Student: Which surface of the target does the binder cover?

Tutor: The target is a ribosomal-protein-alanine acetyltransferase from Chloracidobacterium. The binder, a helical miniprotein, covers a helix bearing tyrosines, leucines and basic residues, plus a neighboring strand. All structures and binding effects here are computed, not measured.

Student: These are the sequences.

Target: MKEPLDARFYIAPMLESDLPAVVELERLAGLSRWGYDGYRTELLHNPLAVMLVVRGQSPFLRRSIYGFLAGRVQLSARHDGRELHIANIAVYPEVQRRGLGRRLLKEALYTGRLYGATTAFLEVRQSNHGAQALYASLGFVTTARKRNFYTDPPEDGLLMELTL

Starting binder: DLFAELREDAFANARARARERYGPDYKEKIVRRLREKGVEVSEEEIAFYLYLADIFGAAKGKKLPGAKAQRAAELDKILQ

Structure prediction before any mutation:
Amino acid sequence: MKEPLDARFYIAPMLESDLPAVVELERLAGLSRWGYDGYRTELLHNPLAVMLVVRGQSPFLRRSIYGFLAGRVQLSARHDGRELHIANIAVYPEVQRRGLGRRLLKEALYTGRLYGATTAFLEVRQSNHGAQALYASLGFVTTARKRNFYTDPPEDGLLMELTL
Amino acid sequence: DLFAELREDAFANARARARERYGPDYKEKIVRRLREKGVEVSEEEIAFYLYLADIFGAAKGKKLPGAKAQRAAELDKILQ
């Protein structure tokens, strides 16, 4: 029996020592800028933060992390109870299309449910069809369109939600 | 069942990290230590304990309600 190539990657809790790499990947992926202090504050001081990284064990891969997800469970403005907000997610291009984004999302959804969330939500650029397809494959559905939600360049965002 | 699927993936990941950190015999080590204290555990309880140990190790101060979380905290006291 051969292990799948993806068995060399695993999801782990983010550590403070990961933050320089997280910030670099945030920048490379063009994500909303939390920056070092933003991630550090959530990681160290929000007990309902969901902060995950992808680690690898292959000698062919030379990064401390290969992806990350940052989110949090919070009181919902739209529903009774708590919701999981998935704020940033990225995977390095050379390890994309190996299901790592899906694995990050699944771990975050489970953790969010344990923290009491009954829904999860995220925003995504209208033009980002690949990410939309990934989220839809997990059961997220578009529930709203937010006009000019994004900048640089300006673009509508889609609000996507999942019942946990 | 989405929740069951998510749980199985989370437990698989927790087992993978435990194998990397503690070696391939991590389950046997945990079971042996617990049996020395007269405690029996299921594989699911071990996986949930390992998952929660990661969460609490990364984000101190978190407390989860419920019998499964109370059981995991009990196991943690015994294993320390």
């Amino acid at each position: 029996m051969k292990e799948p190539l993806d068995a060399r990657f695993y999801i782990a809790p983010m550590l403070e020592s990961d933050l320089p790499a997280v910030v670099e990947l945030e920048r490379l992926a063009g994500l909303s800028r939390w920056g070092y202090d933003g991630y550090r504050t959530e990681l160290l001081h929000n007990p309902l933060a969901v902060m995950l990284v992808v680690r690898g064990q292959s000698p062919f891969l030379r990064r401390s992390i290969y992806g990350f997800l940052a989110g949090r469970v919070q009181l919902s403005a739209r529903h009774d109870g708590r919701e999981l907000h998935i704020a940033n997610i990225a995977v390095y291009p050379e390890v994309q299309r190996r299901g790592l984004g899906r694995r990050l999302l699944k771990e975050a959804l489970y953790t969010g449910r344990l923290y009491g969330a009954t829904t999860a939500f995220l925003e995504v650029r209208q033009s980002n069809h690949g990410a939309q397809a990934l989220y839809a494959s997990l059961g997220f559905v578009t529930t709203a369109r937010k006009r000019n939600f994004y900048t640089d360049p300006p673009e509508d965002g889609l609000l996507m939600e999942l019942t946990l | 069942d989405l929740f069951a699927e998510l749980r199985e993936d989370a437990f698989a990941n927790a087992r993978a990290r435990a194998r990397e950190r503690y070696g391939p015999d991590y389950k046997e080590k945990i079971v042996r230590r617990l049996r020395e204290k007269g405690v029996e555990v299921s594989e699911e309880e071990i996986a949930f304990y390992l998952y929660l140990a990661d969460i609490f190790g990364a984000a101190k101060g978190k407390k989860l309600p419920g019998a499964k979380a109370q059981r995991a905290a009990e196991l943690d006291k015994i294993l320390q």

What happens in round one, with Phe3→Gln/Arg17→Lys in the binder?

Tutor: Predicted affinity decreases sharply, and no reliable complex emerges. In the parent sequence, the best so far, Phe3 rests against target Tyr110 and Arg113, while Arg17 hydrogen-bonds to the target's Ile11 backbone. Both are in the first helix, and either change could be responsible.

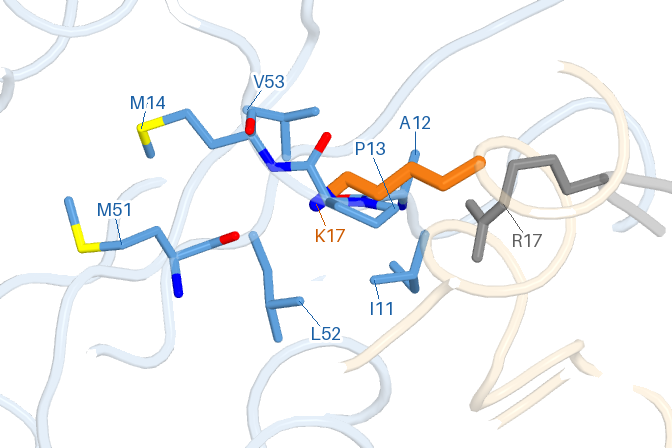
Arg17→Lys near target Ile11, Ala12 and Pro13, with the old side chain gray, the new orange and target residues blue. These views use one predicted model apiece and draw its polar contacts as dashes; the text goes by what most predictions agree on, which may be fewer bonds.

Student: And Leu6→Ile/Arg17→Asn?

Tutor: Again predicted affinity decreases steeply, leaving the binder's position uncertain. Leu6 normally nestles among target Lys106, Leu109 and Tyr110. Isoleucine branches differently, and asparagine may fall short of the strand that Arg17 reaches.

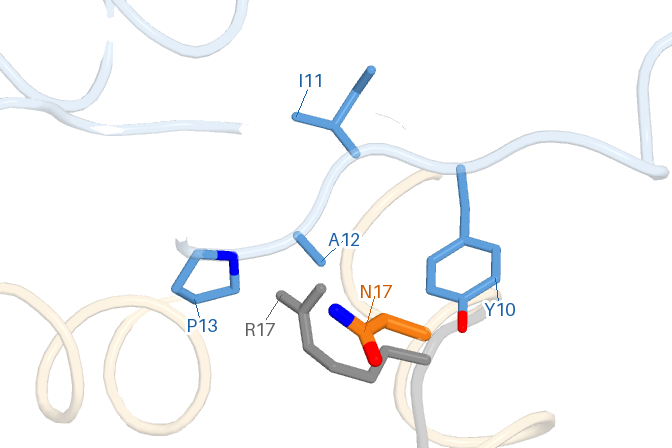
Arg17→Asn beside target Tyr10, Ile11, Ala12 and Pro13.

Student: What about Asn13→Tyr?

Tutor: This alone brings a large decrease in predicted affinity, with no dependable pose. Asn13 touches target Ile11 and hydrogen-bonds to its backbone. A bulky ring probably cannot fit where that small amide does.

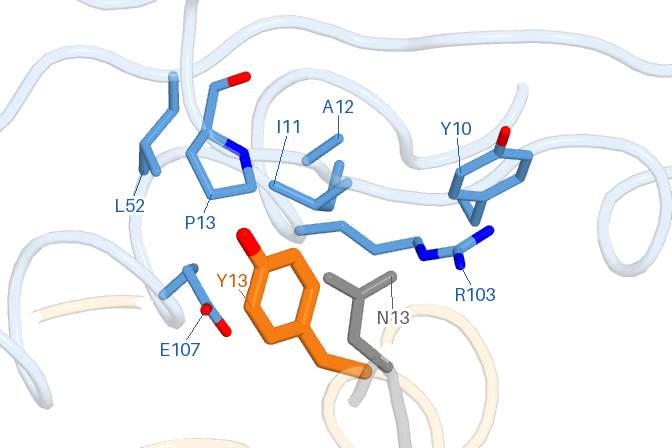
Asn13→Tyr near target Ile11, Arg103 and Glu107.

Student: How does Leu6→Glu/Glu20→Arg fare?

Tutor: Predicted affinity decreases greatly, and the docking becomes uncertain. Position 6 puts a charge into a largely nonpolar contact, while position 20, which lies against target Tyr10, reverses its charge. Their effects cannot be separated.

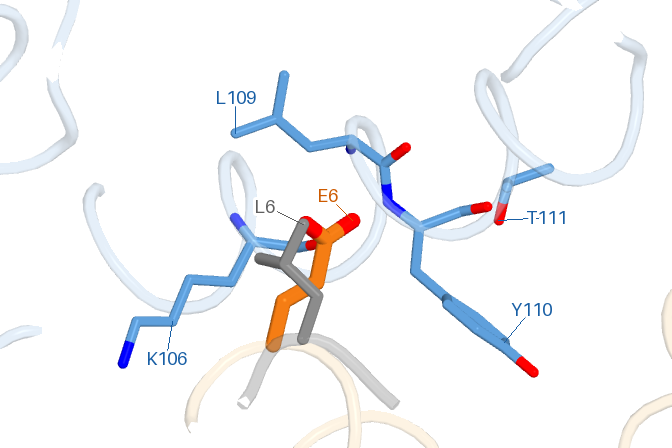
Leu6→Glu among target Lys106, Leu109 and Tyr110.

Student: Round five is Glu5→Asn/Arg7→Ala?

Tutor: Yes, and predicted affinity decreases heavily, without a trustworthy complex. Asparagine cannot keep Glu5's salt bridge to target Lys106, and alanine offers less surface than Arg7 to target Tyr110. Either loss may matter.

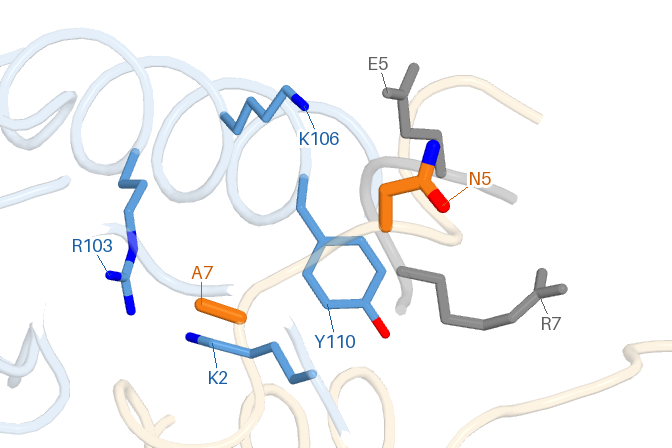
Glu5→Asn/Arg7→Ala with target Lys2, Arg103, Lys106 and Tyr110.

Student: What does Leu6→Asp/Arg17→Asp do?

Tutor: The decrease in predicted affinity is large, and no clear pose remains. Short, acidic aspartates plausibly replace neither Leu6's packing on the target helix nor Arg17's bond to the strand. The starting binder is still the parent sequence.

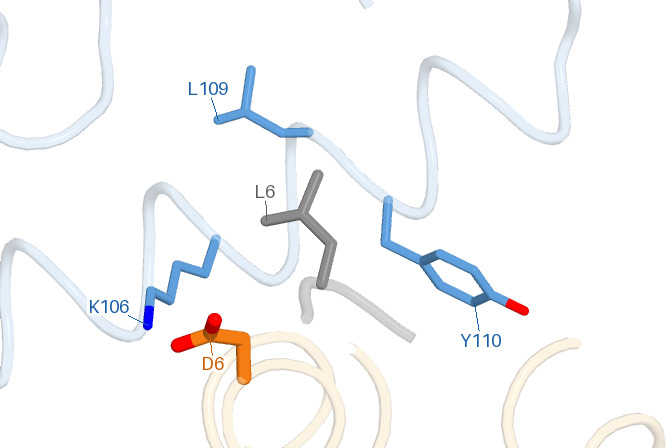
Leu6→Asp beside target Lys106, Leu109 and Tyr110.

Student: And Lys60→Arg/Lys62→Tyr, in the fourth helix?

Tutor: Predicted affinity increases, making this the new parent sequence. Lys62 had hydrogen bonds to target Tyr115 and the Pro47 backbone, yet neither new residue holds a consistent contact. Binder Phe56 now meets target Thr111, perhaps through a small shift, but the contacts do not really explain the gain.

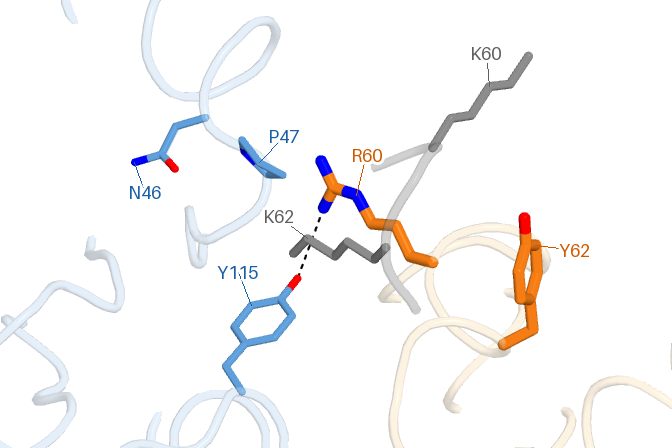
Lys60→Arg/Lys62→Tyr near target Asn46, Pro47 and Tyr115.

Student: What follows from Phe48→Tyr?

Tutor: Predicted affinity decreases, so Phe48 stays. Either ring, on the third helix, lies against target Leu114, and binder Tyr62 even picks up target Tyr115. The added hydroxyl may suit the greasy surroundings poorly, though the contacts show no cause.

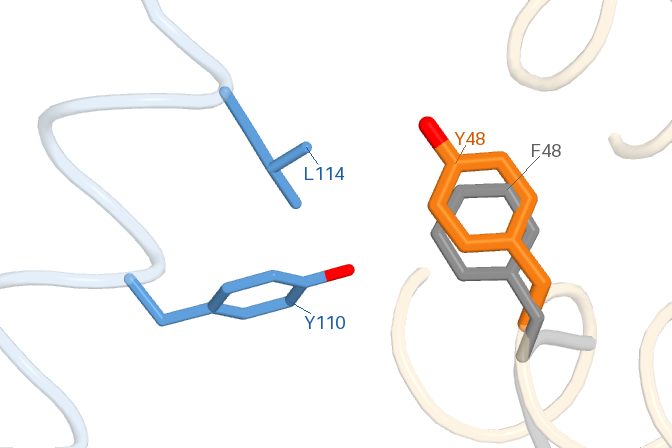
Phe48→Tyr beside target Tyr110 and Leu114.

Student: How about Phe3→Tyr/Asp9→Arg?

Tutor: Predicted affinity decreases sharply, with no convincing complex. Asp9 forms a salt bridge with target Lys106, which arginine would likely repel. Phe3 also acquires a hydroxyl near target Arg113, so charge may not be the whole story.

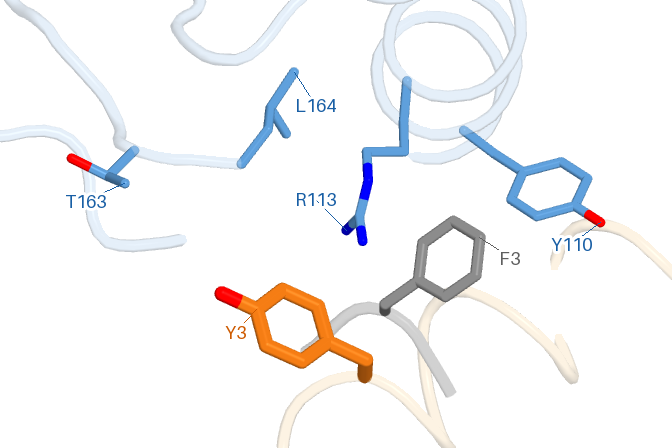
Phe3→Tyr near target Tyr110, Arg113 and Leu164.

Student: Round ten tries Asp9→Leu/Phe56→Val. What results?

Tutor: A large decrease in predicted affinity, and an unresolved pose. Leucine cannot form that salt bridge, and valine probably covers less of target Thr111 and Tyr115 than Phe56 does. The parent sequence is unchanged.

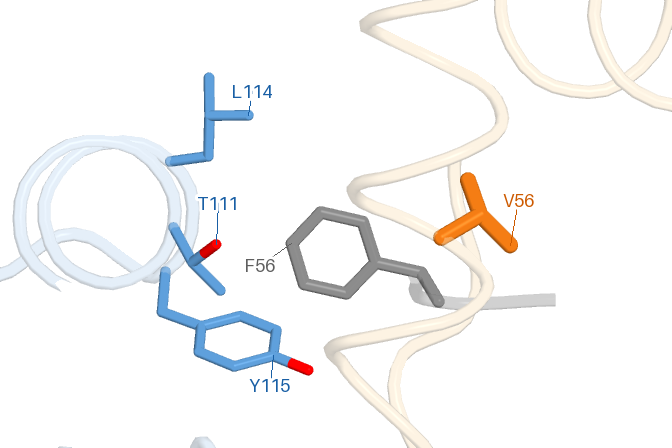
Phe56→Val beside target Thr111, Leu114 and Tyr115.

Student: What about Arg7→Glu?

Tutor: Here predicted affinity increases, and the substitution is carried forward. Glutamate still lies against target Tyr110 and adds a hydrogen bond to it, although binder Phe11 loses contact with that ring. The new bond, unavailable to the earlier alanine, is a likely reason, and negative charge may suit this basic helix.

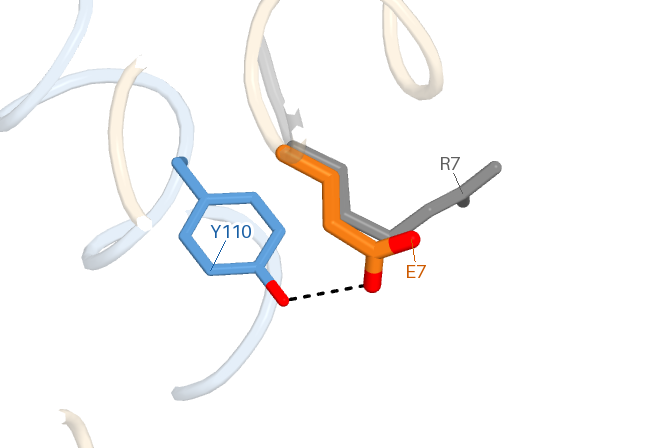
Arg7→Glu beside target Tyr110.

Student: And Phe3→Met/Asp9→Trp?

Tutor: Predicted affinity decreases greatly. Met3 keeps Phe3's contact with target Arg113 and adds Tyr110 and Leu164, while Trp9 leans on target Arg103 and Lys106. However, the Lys106 salt bridge disappears, as does binder Asn13's hydrogen bond to target Glu107. Extra packing apparently cannot make up for what is lost.

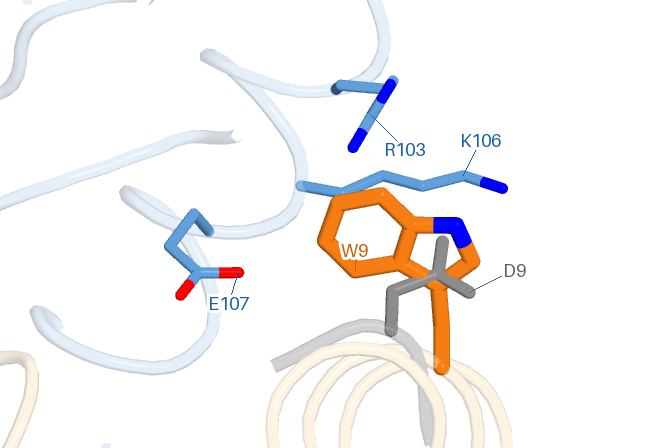
Asp9→Trp near target Arg103, Lys106 and Glu107.

Student: What does Leu6→Trp do?

Tutor: By itself it causes a steep decrease in predicted affinity, and the binder has no credible placement. The space among target Lys106, Leu109 and Tyr110 seems too tight for tryptophan. Since variants carrying isoleucine, glutamate or aspartate also score poorly, albeit with second substitutions, leucine's shape may matter along with its hydrophobicity.

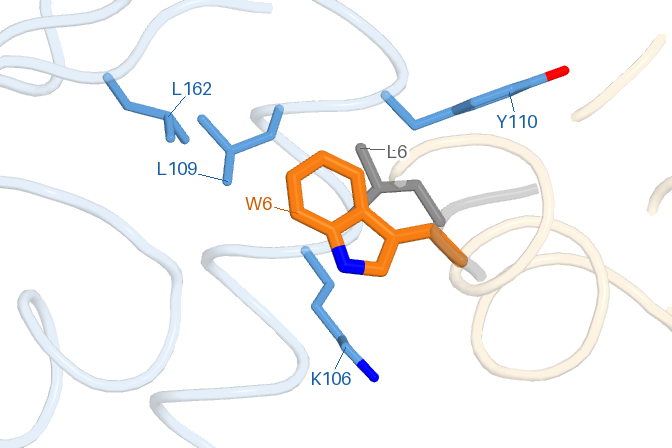
Leu6→Trp among target Lys106, Leu109, Tyr110 and Leu162.

Student: How does Ala16→Val/Ala67→Pro turn out?

Tutor: Predicted affinity increases, and both enter the parent sequence. Ala16 only grazes target Tyr10, whereas valine fits against it and target Ala7. Binder Phe3 also gains target Leu114, while Asn13 loses its bond to target Glu107. Valine plausibly fills a gap, but Pro67, in the fifth helix with no lasting target contact, could help indirectly.

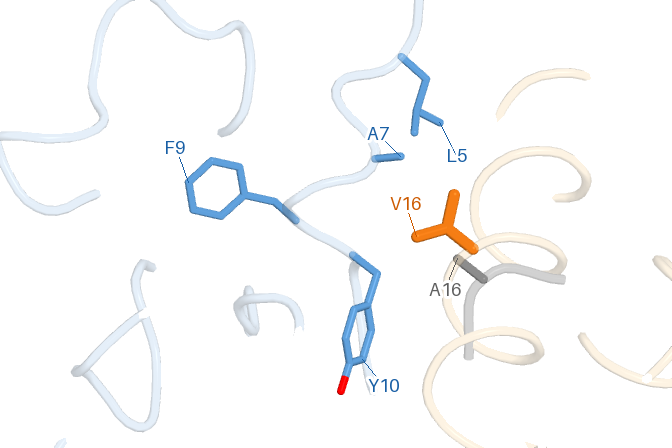
Ala16→Val near target Leu5, Ala7, Phe9 and Tyr10.

Student: And Asn13→Asp/Glu20→Lys?

Tutor: Predicted affinity decreases sharply, with no reliable pose, so neither is kept. Asn13 hydrogen-bonds to target Arg103 and the Ile11 backbone, and aspartate lacks its amide donor. Lysine reverses the charge of Glu20, which touches target Tyr10 and Gln57. Either could be the cause.

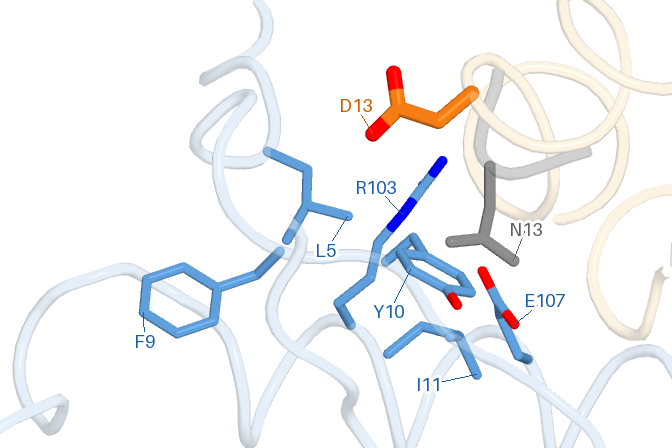
Asn13→Asp near target Ile11, Arg103 and Glu107.

Student: Which design is best overall?

Tutor: The one from round fourteen, carrying Arg7→Glu/Ala16→Val/Lys60→Arg/Lys62→Tyr/Ala67→Pro. Its predicted affinity is far above the start's, and its interface is modelled with confidence.

Final binder: DLFAELEEDAFANARVRARERYGPDYKEKIVRRLREKGVEVSEEEIAFYLYLADIFGAARGYKLPGPKAQRAAELDKILQ

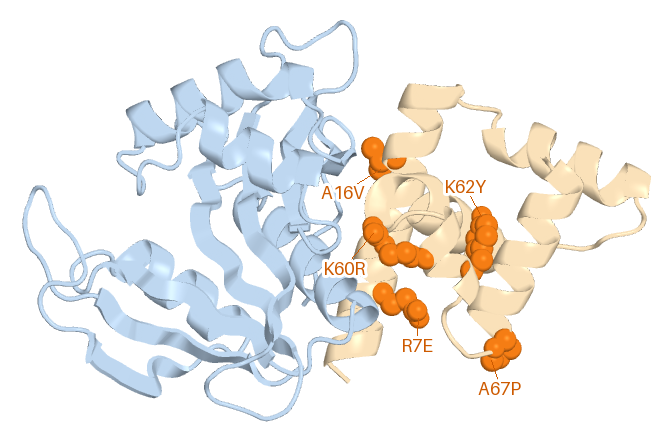
The whole final complex, target pale blue and binder pale orange, with side chains that differ from the start as orange spheres.

Student: So what does this target want from a binder?

Tutor: Around target Tyr110, the predictions favor hydrophobic Phe3 and Leu6, with Glu7 as a hydrogen-bond partner, and acidic Asp9 facing target Lys106. Along the target's Tyr10 to Pro13 strand, they favor Asn13 and Arg17 for backbone hydrogen bonds, flanked by compact Val16 and by Glu20. Near target Leu114 and Tyr115, the preferred binder has aromatic Phe48, Tyr51 and Phe56, plus Arg60, which in the final model hydrogen-bonds to target Tyr115 and the Pro47 backbone.

The predictions disfavor large rings at binder positions 6 and 13 and a hydroxyl at 48. Less certainly, because these substitutions come in pairs, they argue against charge at 6, removing the acid at 9, shortening 17 or 56, and positive charge at 20.